# Side-chain replacements in a minibinder against RimM

The target is ribosome maturation factor RimM from Chlorobium phaeobacteroides.

Target sequence: MDLFLTGTILKPKGLKGEVKVLPVTDFPELFLSRKSYLAGKSDASVMPLNVLKASLSKGFAWLFFEGVDTLEKAEKLSGMHLFVEEKELARQPTGRAYLHELIGMKVLDGNRYEAGVISDILKMPAHEVYEVQANGRKILIPAVEEFVEEIDMAGRYMVVPRFDEFL

Starting binder: MSKKKKIYTKEERRRLYLIVVKIVQKNREGGAVDDIIELIKEFRAELDDDDKKEVKTMIDVIKILKNKNRPIPENMLFLLLVYVDQ

Backbone model:
């Protein structure tokens, strides 16, 4: 039986058995529909856990399991790995569906010289991350004010004053 | 007693964000898993105790993935950004 690690329980939340789960997958949305897991400290010794409720928040999964309805029971699950059998894996979505208005926008450095061009926008739980094509490389710039000083939609550029920090 | 969440200065957030970007970039480039783990430990050292515990679990998971010759999900590494946001 080939077991596939898809998540790991981090800690309980609240008093009624909910647990915070680290998704070990590029497709965390699958936690919303999966009805059961095999849980264990390793894949050599697992027990079934049936899902009563599931949600995603800030990129983590939040699960209630059948029979795990108190803080004390949830605490015993901390550090447990969640596995699925390979045959139970759903088709993985491509994850790419939509052109973003910013694709193709110029990225200027602090001297306003062109340093790169936005090639993709990664939608992350905390904020977006710009993927920038620069000098034959793709670099990653978090879309936060700590890095991005200006966005001019009409001019089709943004300014990253310390662009060289990403090189 | 209520727990106080660590508050980062703007410069600390910049530094922490740059470490996460370096982690993801090294993973995309096929860098050694042990080097990725060391960068995550560097990031972890700056976190409060509760977040340190969660990131330690992420490190343990990465070691399991290495032993199974499985790639590290990029989405999982980007979760590190969640610990920096205020």
């Amino acid at each position: 039986m080939d077991l596939f690690l898809t998540g790991t329980i981090l800690k309980p939340k609240g008093l009624k058995g909910e647990v915070k789960v680290l998704p070990v997958t590029d497709f965390p949305e699958l936690f919303l529909s999966r009805k059961s897991y095999l849980a264990g400290k390793s894949d050599a010794s697992v027990m079934p856990l049936n899902v009563l409720k599931a949600s995603l928040s800030k990129g983590f999964a939040w699960l209630f399991f059948e029979g795990v309805d108190t803080l004390e029971k949830a605490e015993k699950l901390s550090g447990m790995h969640l596995f699925v059998e390979e045959k139970e894996l759903a088709r993985q979505p491509t994850g790419r569906a939509y052109l973003h208005e910013l694709i193709g926008m110029k990225v200027l450095d602090g001297n306003r010289y062109e340093a790169g061009v936005i090639s993709d926008i990664l939608k992350m739980p905390a904020h977006e991350v710009y993927e920038v094509q620069a000098n034959g490389r793709k670099i990653l710039i978090p879309a936060v004010e700590e890095f991005v000083e200006e966005i001019d939609m009409a001019g089709r550029y943004m300014v990253v004053p310390r662009f060289d920090e990403f090189l | 007693m209520s727990k106080k969440k660590k508050i980062y200065t703007k410069e600390e957030r910049r530094r922490l964000y740059l470490i996460v970007v370096k982690i993801v970039q090294k993973n995309r480039e096929g860098g050694a898993v042990d080097d990725i783990i060391e960068l995550i430990k560097e990031f972890r050292a700056e976190l409060d105790d509760d977040d340190k515990k969660e990131v330690k679990t992420m490190i343990d998971v990465i070691k399991i993935l290495k032993n199974k010759n499985r790639p590290i999900p990029e989405n999982m590494l980007f979760l590190l950004l969640v610990y920096v946001d205020q």

All structures and binding outcomes here are computed, not measured.

## Round 1

Changing binder leucine 65 to arginine, proline 73 to lysine and leucine 79 to tyrosine brings a large predicted loss in binding. Leu65 and Pro73 both rest against target Val24, and neither charged substitute finds a steady partner. Tyr79 keeps target Pro125 but loses Gly59 and Phe60. Each replacement gives up nonpolar contact, so any could be responsible.

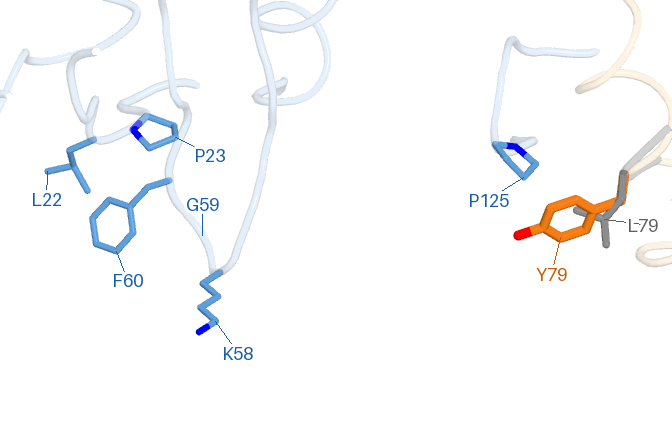
Leucine 79 to tyrosine near target Gly59, Phe60 and Pro125, with the old side chain gray, the new one orange and target residues blue. Only one of the repeated predictions is pictured each time, with dashes for its possible hydrogen bonds; the text goes by what most predictions agree on, which may be fewer bonds.

## Round 2

Introduced together, arginine 70 to glutamine and asparagine 75 to glutamine improve predicted affinity. In a binder loop, Gln70 keeps the hydrogen bond to the backbone of target Leu5 and now also nestles against that residue. Gln75 retains its backbone bond to target Asp26 but leaves Pro28. Nearby, binder Lys68 gains a bond to the target's Leu3 backbone, suggesting a closer fit around the loop. Both replacements enter the parent sequence.

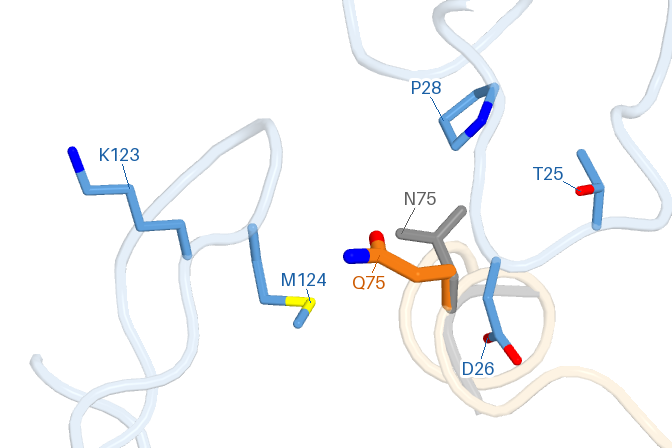
Asparagine 75 to glutamine beside target Thr25, Asp26 and Pro28.

## Round 3

The variant with lysine 63 to arginine and glutamine 75 to tyrosine is predicted to bind more strongly than the parent sequence. Position 63 has no steady target contact either way. Tyr75, in helix 4, spreads across target Pro23, Pro28, Gly59 and Pro125 and adds a hydrogen bond to the Gly59 backbone. Aromatic rings sit well against prolines, making this the likelier explanation, though it is not tested alone. Both are carried forward.

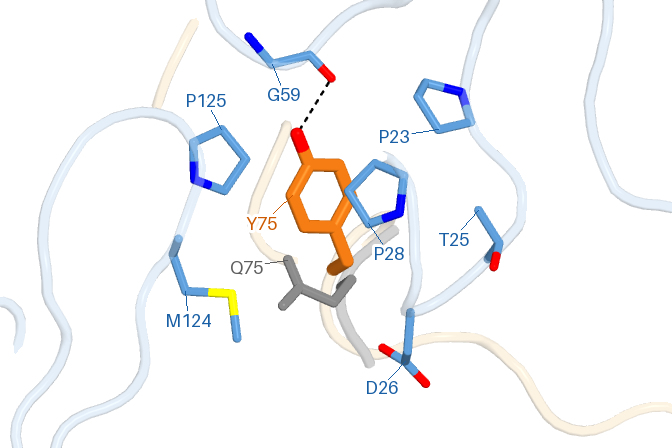
Glutamine 75 to tyrosine among target Pro23, Pro28, Gly59 and Pro125.

## Round 4

Arginine 28 to isoleucine with leucine 79 to tryptophan weakens modelled binding sharply. Ile28 cannot form the salt bridge to target Glu131, and several neighbors in binder helix 1 lose touch with target Leu140. Trp79 trades target Pro23 and Gly59 for Leu22. The missing charge pair, an oversized ring, or both may be at fault.

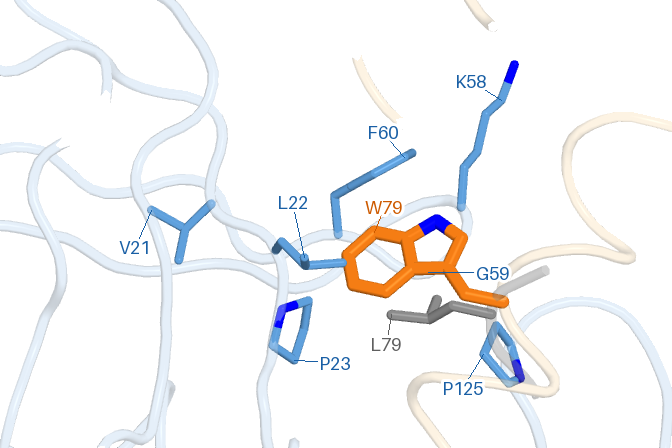
Leucine 79 to tryptophan near target Leu22, Phe60 and Pro125.

## Round 5

With arginine 13 to lysine and leucine 65 to alanine, predicted affinity is conserved. Lys13 only grazes target Glu146, where arginine makes a salt bridge, and Ala65 no longer reaches target Leu5 or Val24. These contacts appear dispensable, but the parent sequence stays unchanged.

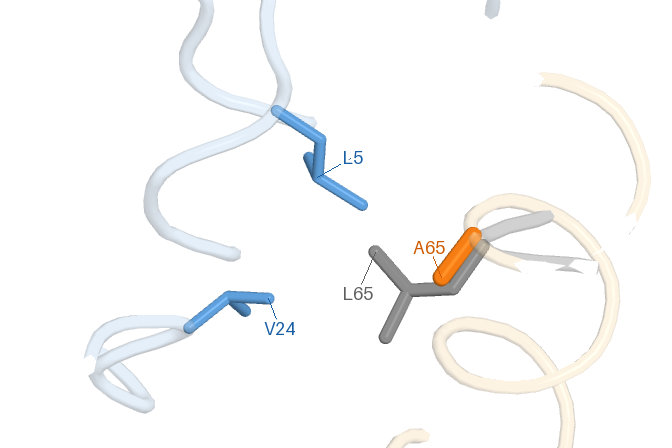
Leucine 65 to alanine opposite target Leu5 and Val24.

## Round 6

The variant carrying glutamate 54 to arginine and leucine 65 to valine is expected to bind more weakly than the parent sequence. In helix 3, Glu54 pairs with target Lys11 and Lys20, whereas arginine loses those bridges and puts positive charge beside Lys20. Val65 scarcely reaches target Leu5 and Val24. Since alanine is tolerated at 65, the charge reversal is the stronger suspect.

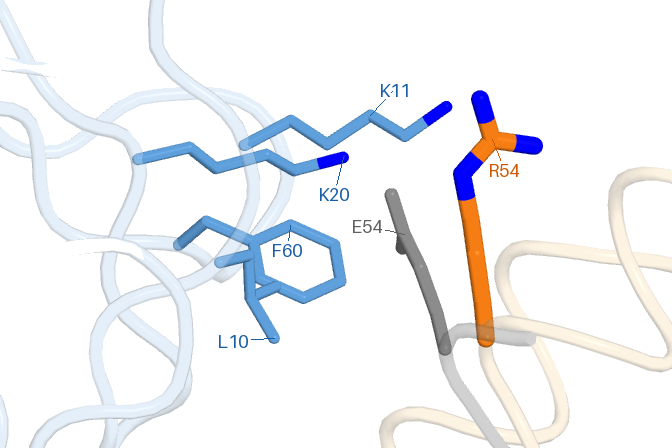
Glutamate 54 to arginine near target Lys11 and Lys20.

## Round 7

Glutamine 70 to arginine, tyrosine 75 to asparagine and leucine 81 to phenylalanine produce a large predicted loss. The first two restore starting residues, undoing the snug fit against target Leu5 and the ring's contacts with Pro23, Gly59 and Pro125. Phe81 newly reaches target His127, Val129 and Pro142, but any benefit from that is outweighed.

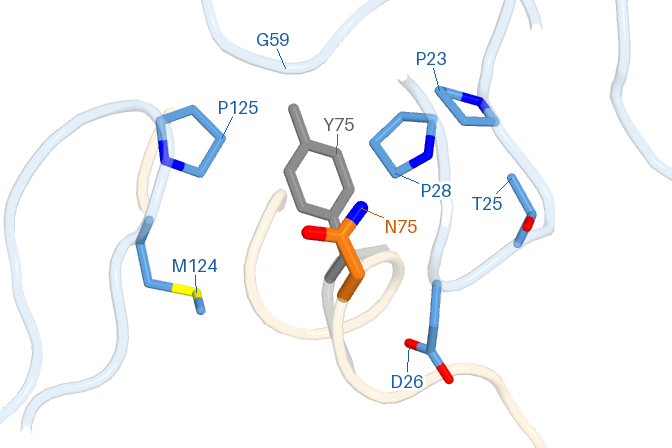
Tyrosine 75 to asparagine among target Pro23, Asp26, Pro28 and Pro125.

## Round 8

Introducing tyrosine 17 to lysine and tyrosine 75 to phenylalanine leaves predicted affinity about the same. Lys17 gives up target Val144 and Glu146 but keeps Phe147 and hydrogen-bonds to His127. Phe75 covers the same target prolines as tyrosine without the bond to Gly59, suggesting that the ring matters more than its hydroxyl. Neither replacement is kept.

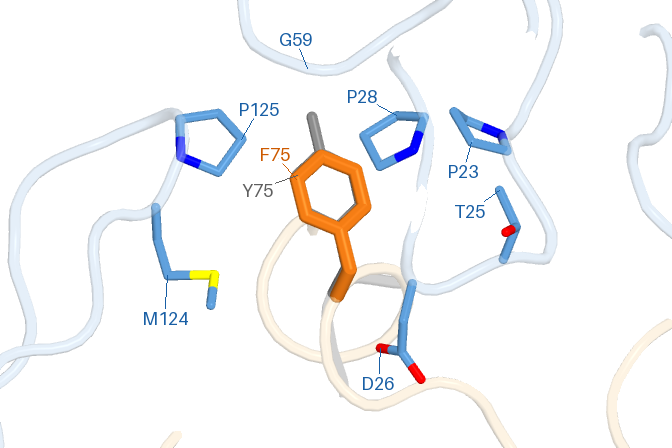
Tyrosine 75 to phenylalanine among target Pro23, Pro28, Gly59 and Pro125.

## Round 9

A variant combining arginine 14 to alanine, glutamine 25 to methionine and glutamate 54 to aspartate is on par with the parent sequence in predicted binding. Ala14 loses a salt bridge to target Glu165 but also removes a like charge near Arg162, effects that may cancel. Met25 stays against target Leu140 without bonding to the Lys138 backbone. Asp54 still pairs with target Lys11 and Lys20, so either acid seems to serve. The parent sequence stands.

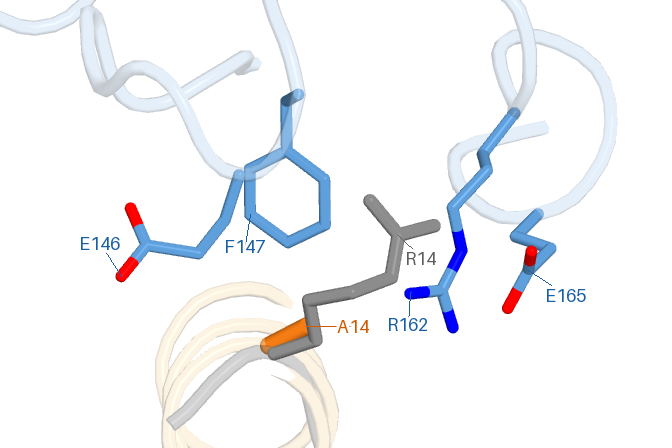
Arginine 14 to alanine near target Glu146, Phe147, Arg162 and Glu165.

## Round 10

Threonine 57 to tryptophan, proline 73 to glutamine and methionine 76 to phenylalanine result in a predicted loss. Trp57 stays on target Leu10 and adds Gly79, Gln73 adds Asp26 to Val24 and Thr25, and Phe76 keeps Leu22 and Val24. The contacts offer little explanation, although extra bulk or the loss of proline's rigidity could play a part.

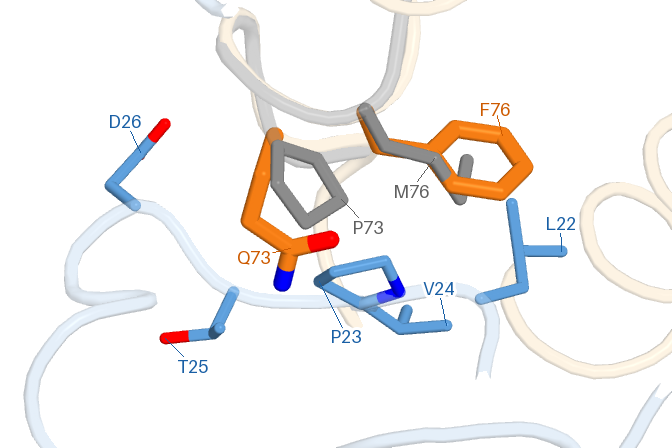
Methionine 76 to phenylalanine and proline 73 to glutamine along target Leu22 to Asp26.

## Round 11

Tyrosine 75 to glutamate and leucine 81 to glycine compromise predicted affinity. Glu75 keeps the backbone bond to target Asp26 but abandons Pro23, Gly59 and Pro125, and brings an acid next to an acid. Position 81 only brushes target Ala126 before and after, though glycine may loosen the helix. The result again fits a preference for a ring at 75.

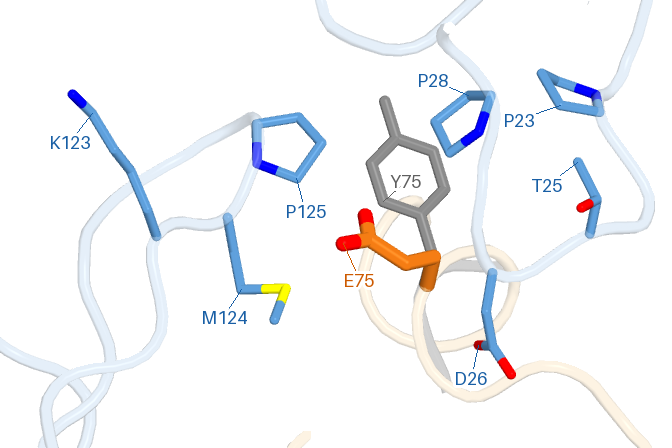
Tyrosine 75 to glutamate near target Pro23, Asp26, Pro28 and Pro125.

## Round 12

For the variant with leucine 18 to methionine and glutamine 25 to valine, modelled binding roughly matches the parent sequence. Flexible Met18 meets the same target residues as leucine: Phe147, Glu165 and Phe166. Val25 loses the bond to the target's Lys138 backbone and most contact with Leu140, at no evident cost. Neither is adopted.

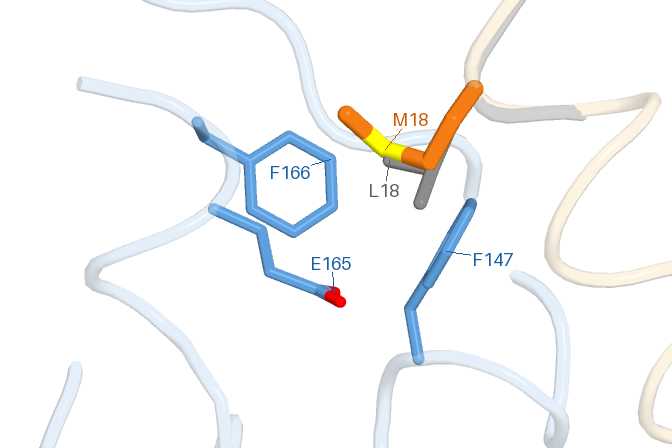
Leucine 18 to methionine against target Phe147, Glu165 and Phe166.

## Round 13

Isoleucine 19 to leucine and glutamine 25 to leucine make no real difference to predicted binding. Position 19 has no steady target partner, while Leu25 lies against target Leu140 without glutamine's hydrogen bond. That bond now looks optional across three different substitutes. The parent sequence is retained.

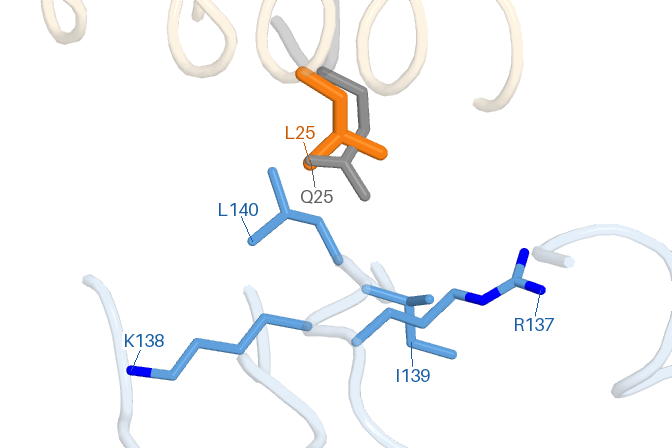
Glutamine 25 to leucine beside target Lys138, Ile139 and Leu140.

## Round 14

Introduced into the binder, valine 61 to arginine and leucine 79 to alanine greatly reduce predicted affinity. Arg61 hydrogen-bonds to target Thr8 and reaches His81, but leaves the nonpolar Val24. Ala79 loses target Pro23, Gly59 and Phe60 and hardly reaches Pro125. Both larger and smaller residues at 79 now accompany steep drops, suggesting that leucine fits well, although other replacements are always present.

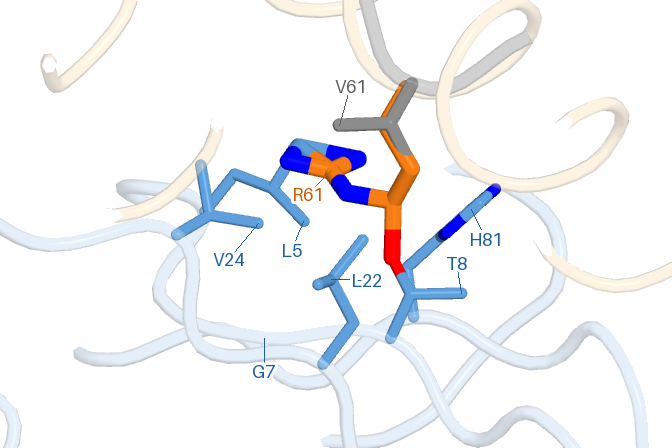
Valine 61 to arginine near target Thr8, Val24 and His81.

## Round 15

The variant with arginine 13 to lysine, isoleucine 19 to lysine and leucine 81 to phenylalanine is predicted to bind more strongly than the parent sequence. Lys13 again lacks the bridge to target Glu146, and Lys19 makes no steady contact. Phe81 reaches target His127 and Pro142, which leucine misses, while binder Lys22 gains bonds to the target backbone at Glu165 and Leu167. The ring is a plausible contributor, with its round 7 result probably dominated by the reversions there. All three are carried forward.

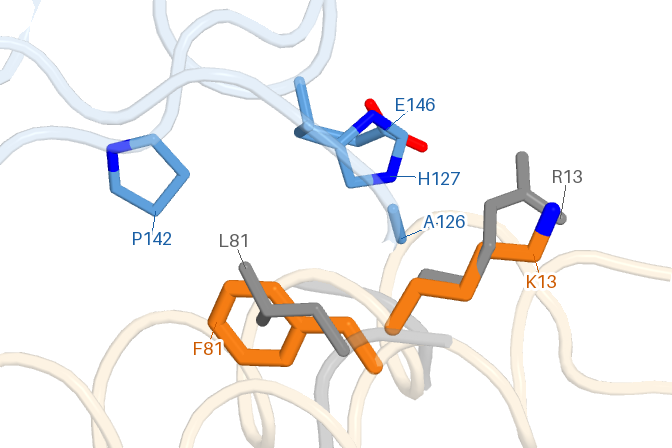
Leucine 81 to phenylalanine and arginine 13 to lysine, with target His127, Pro142 and Glu146.

## Round 16

Leucine 18 to phenylalanine and threonine 57 to isoleucine bring a predicted loss. Phe18 adds target Phe147 to its contacts with Glu165 and Phe166, and Ile57 keeps Thr8 and Leu10. Elsewhere, binder Arg14 loses its bond to the target's Glu146 backbone, Phe78 leaves Pro125, and Phe81 leaves His127. Added bulk may shift the helices, but the two replacements cannot be separated.

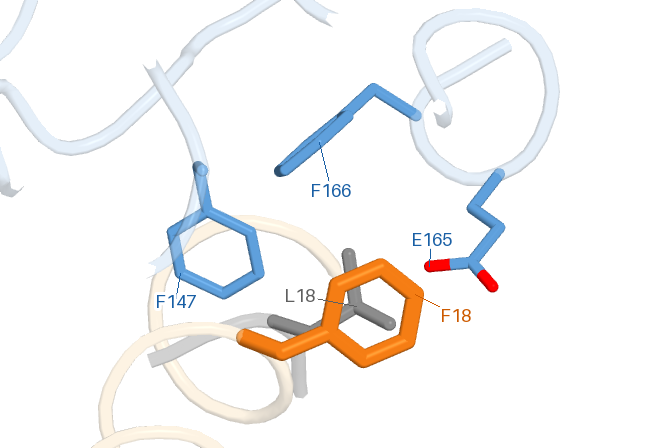
Leucine 18 to phenylalanine against target Phe147, Glu165 and Phe166.

## The resulting design

The best design comes from round 15 and is predicted to bind far better than the start, with a confidently modelled interface. Its new residues are Lys13, Lys19, Arg63, Gln70, Tyr75 and Phe81.

Final binder: MSKKKKIYTKEEKRRLYLKVVKIVQKNREGGAVDDIIELIKEFRAELDDDDKKEVKTMIDVIRILKNKNQPIPEYMLFLLFVYVDQ

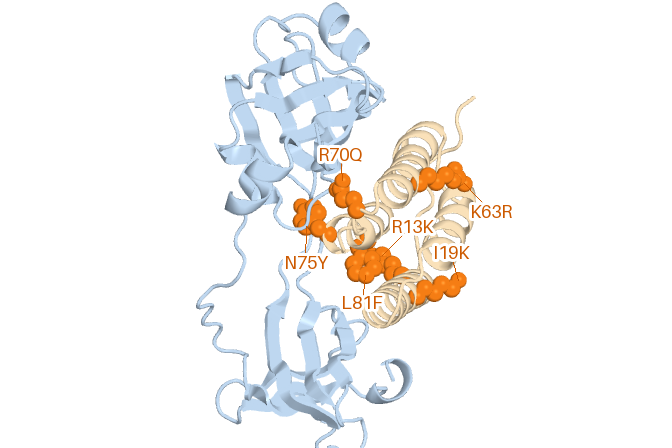
The whole final complex, with the target pale blue, the binder pale orange and side chains that differ from the start as orange spheres.

## What this target wants

In binder helix 4, the predictions favor an aromatic ring at 75 among the target's prolines, leucine at 79 against Phe60 and Pro125, and probably phenylalanine at 81 against His127 and Pro142. In helix 3 and the following loop, they favor an acid at 54 for target Lys11 and Lys20, valine at 61 and proline at 73 over Val24, and glutamine at 70 beside Leu5. Helix 1 appears best served by leucine or methionine at 18 against target Phe166, and arginine at 28 for Glu131.

Binder positions 13, 14, 17, 19 and 25 look tolerant, and 65 accepts alanine. The predictions argue against positive charge at 54, charged residues facing target Val24, losing the ring at 75, resizing 79, and extra bulk at 18, 57 or 76. Because every round combines replacements, each of these preferences remains an inference.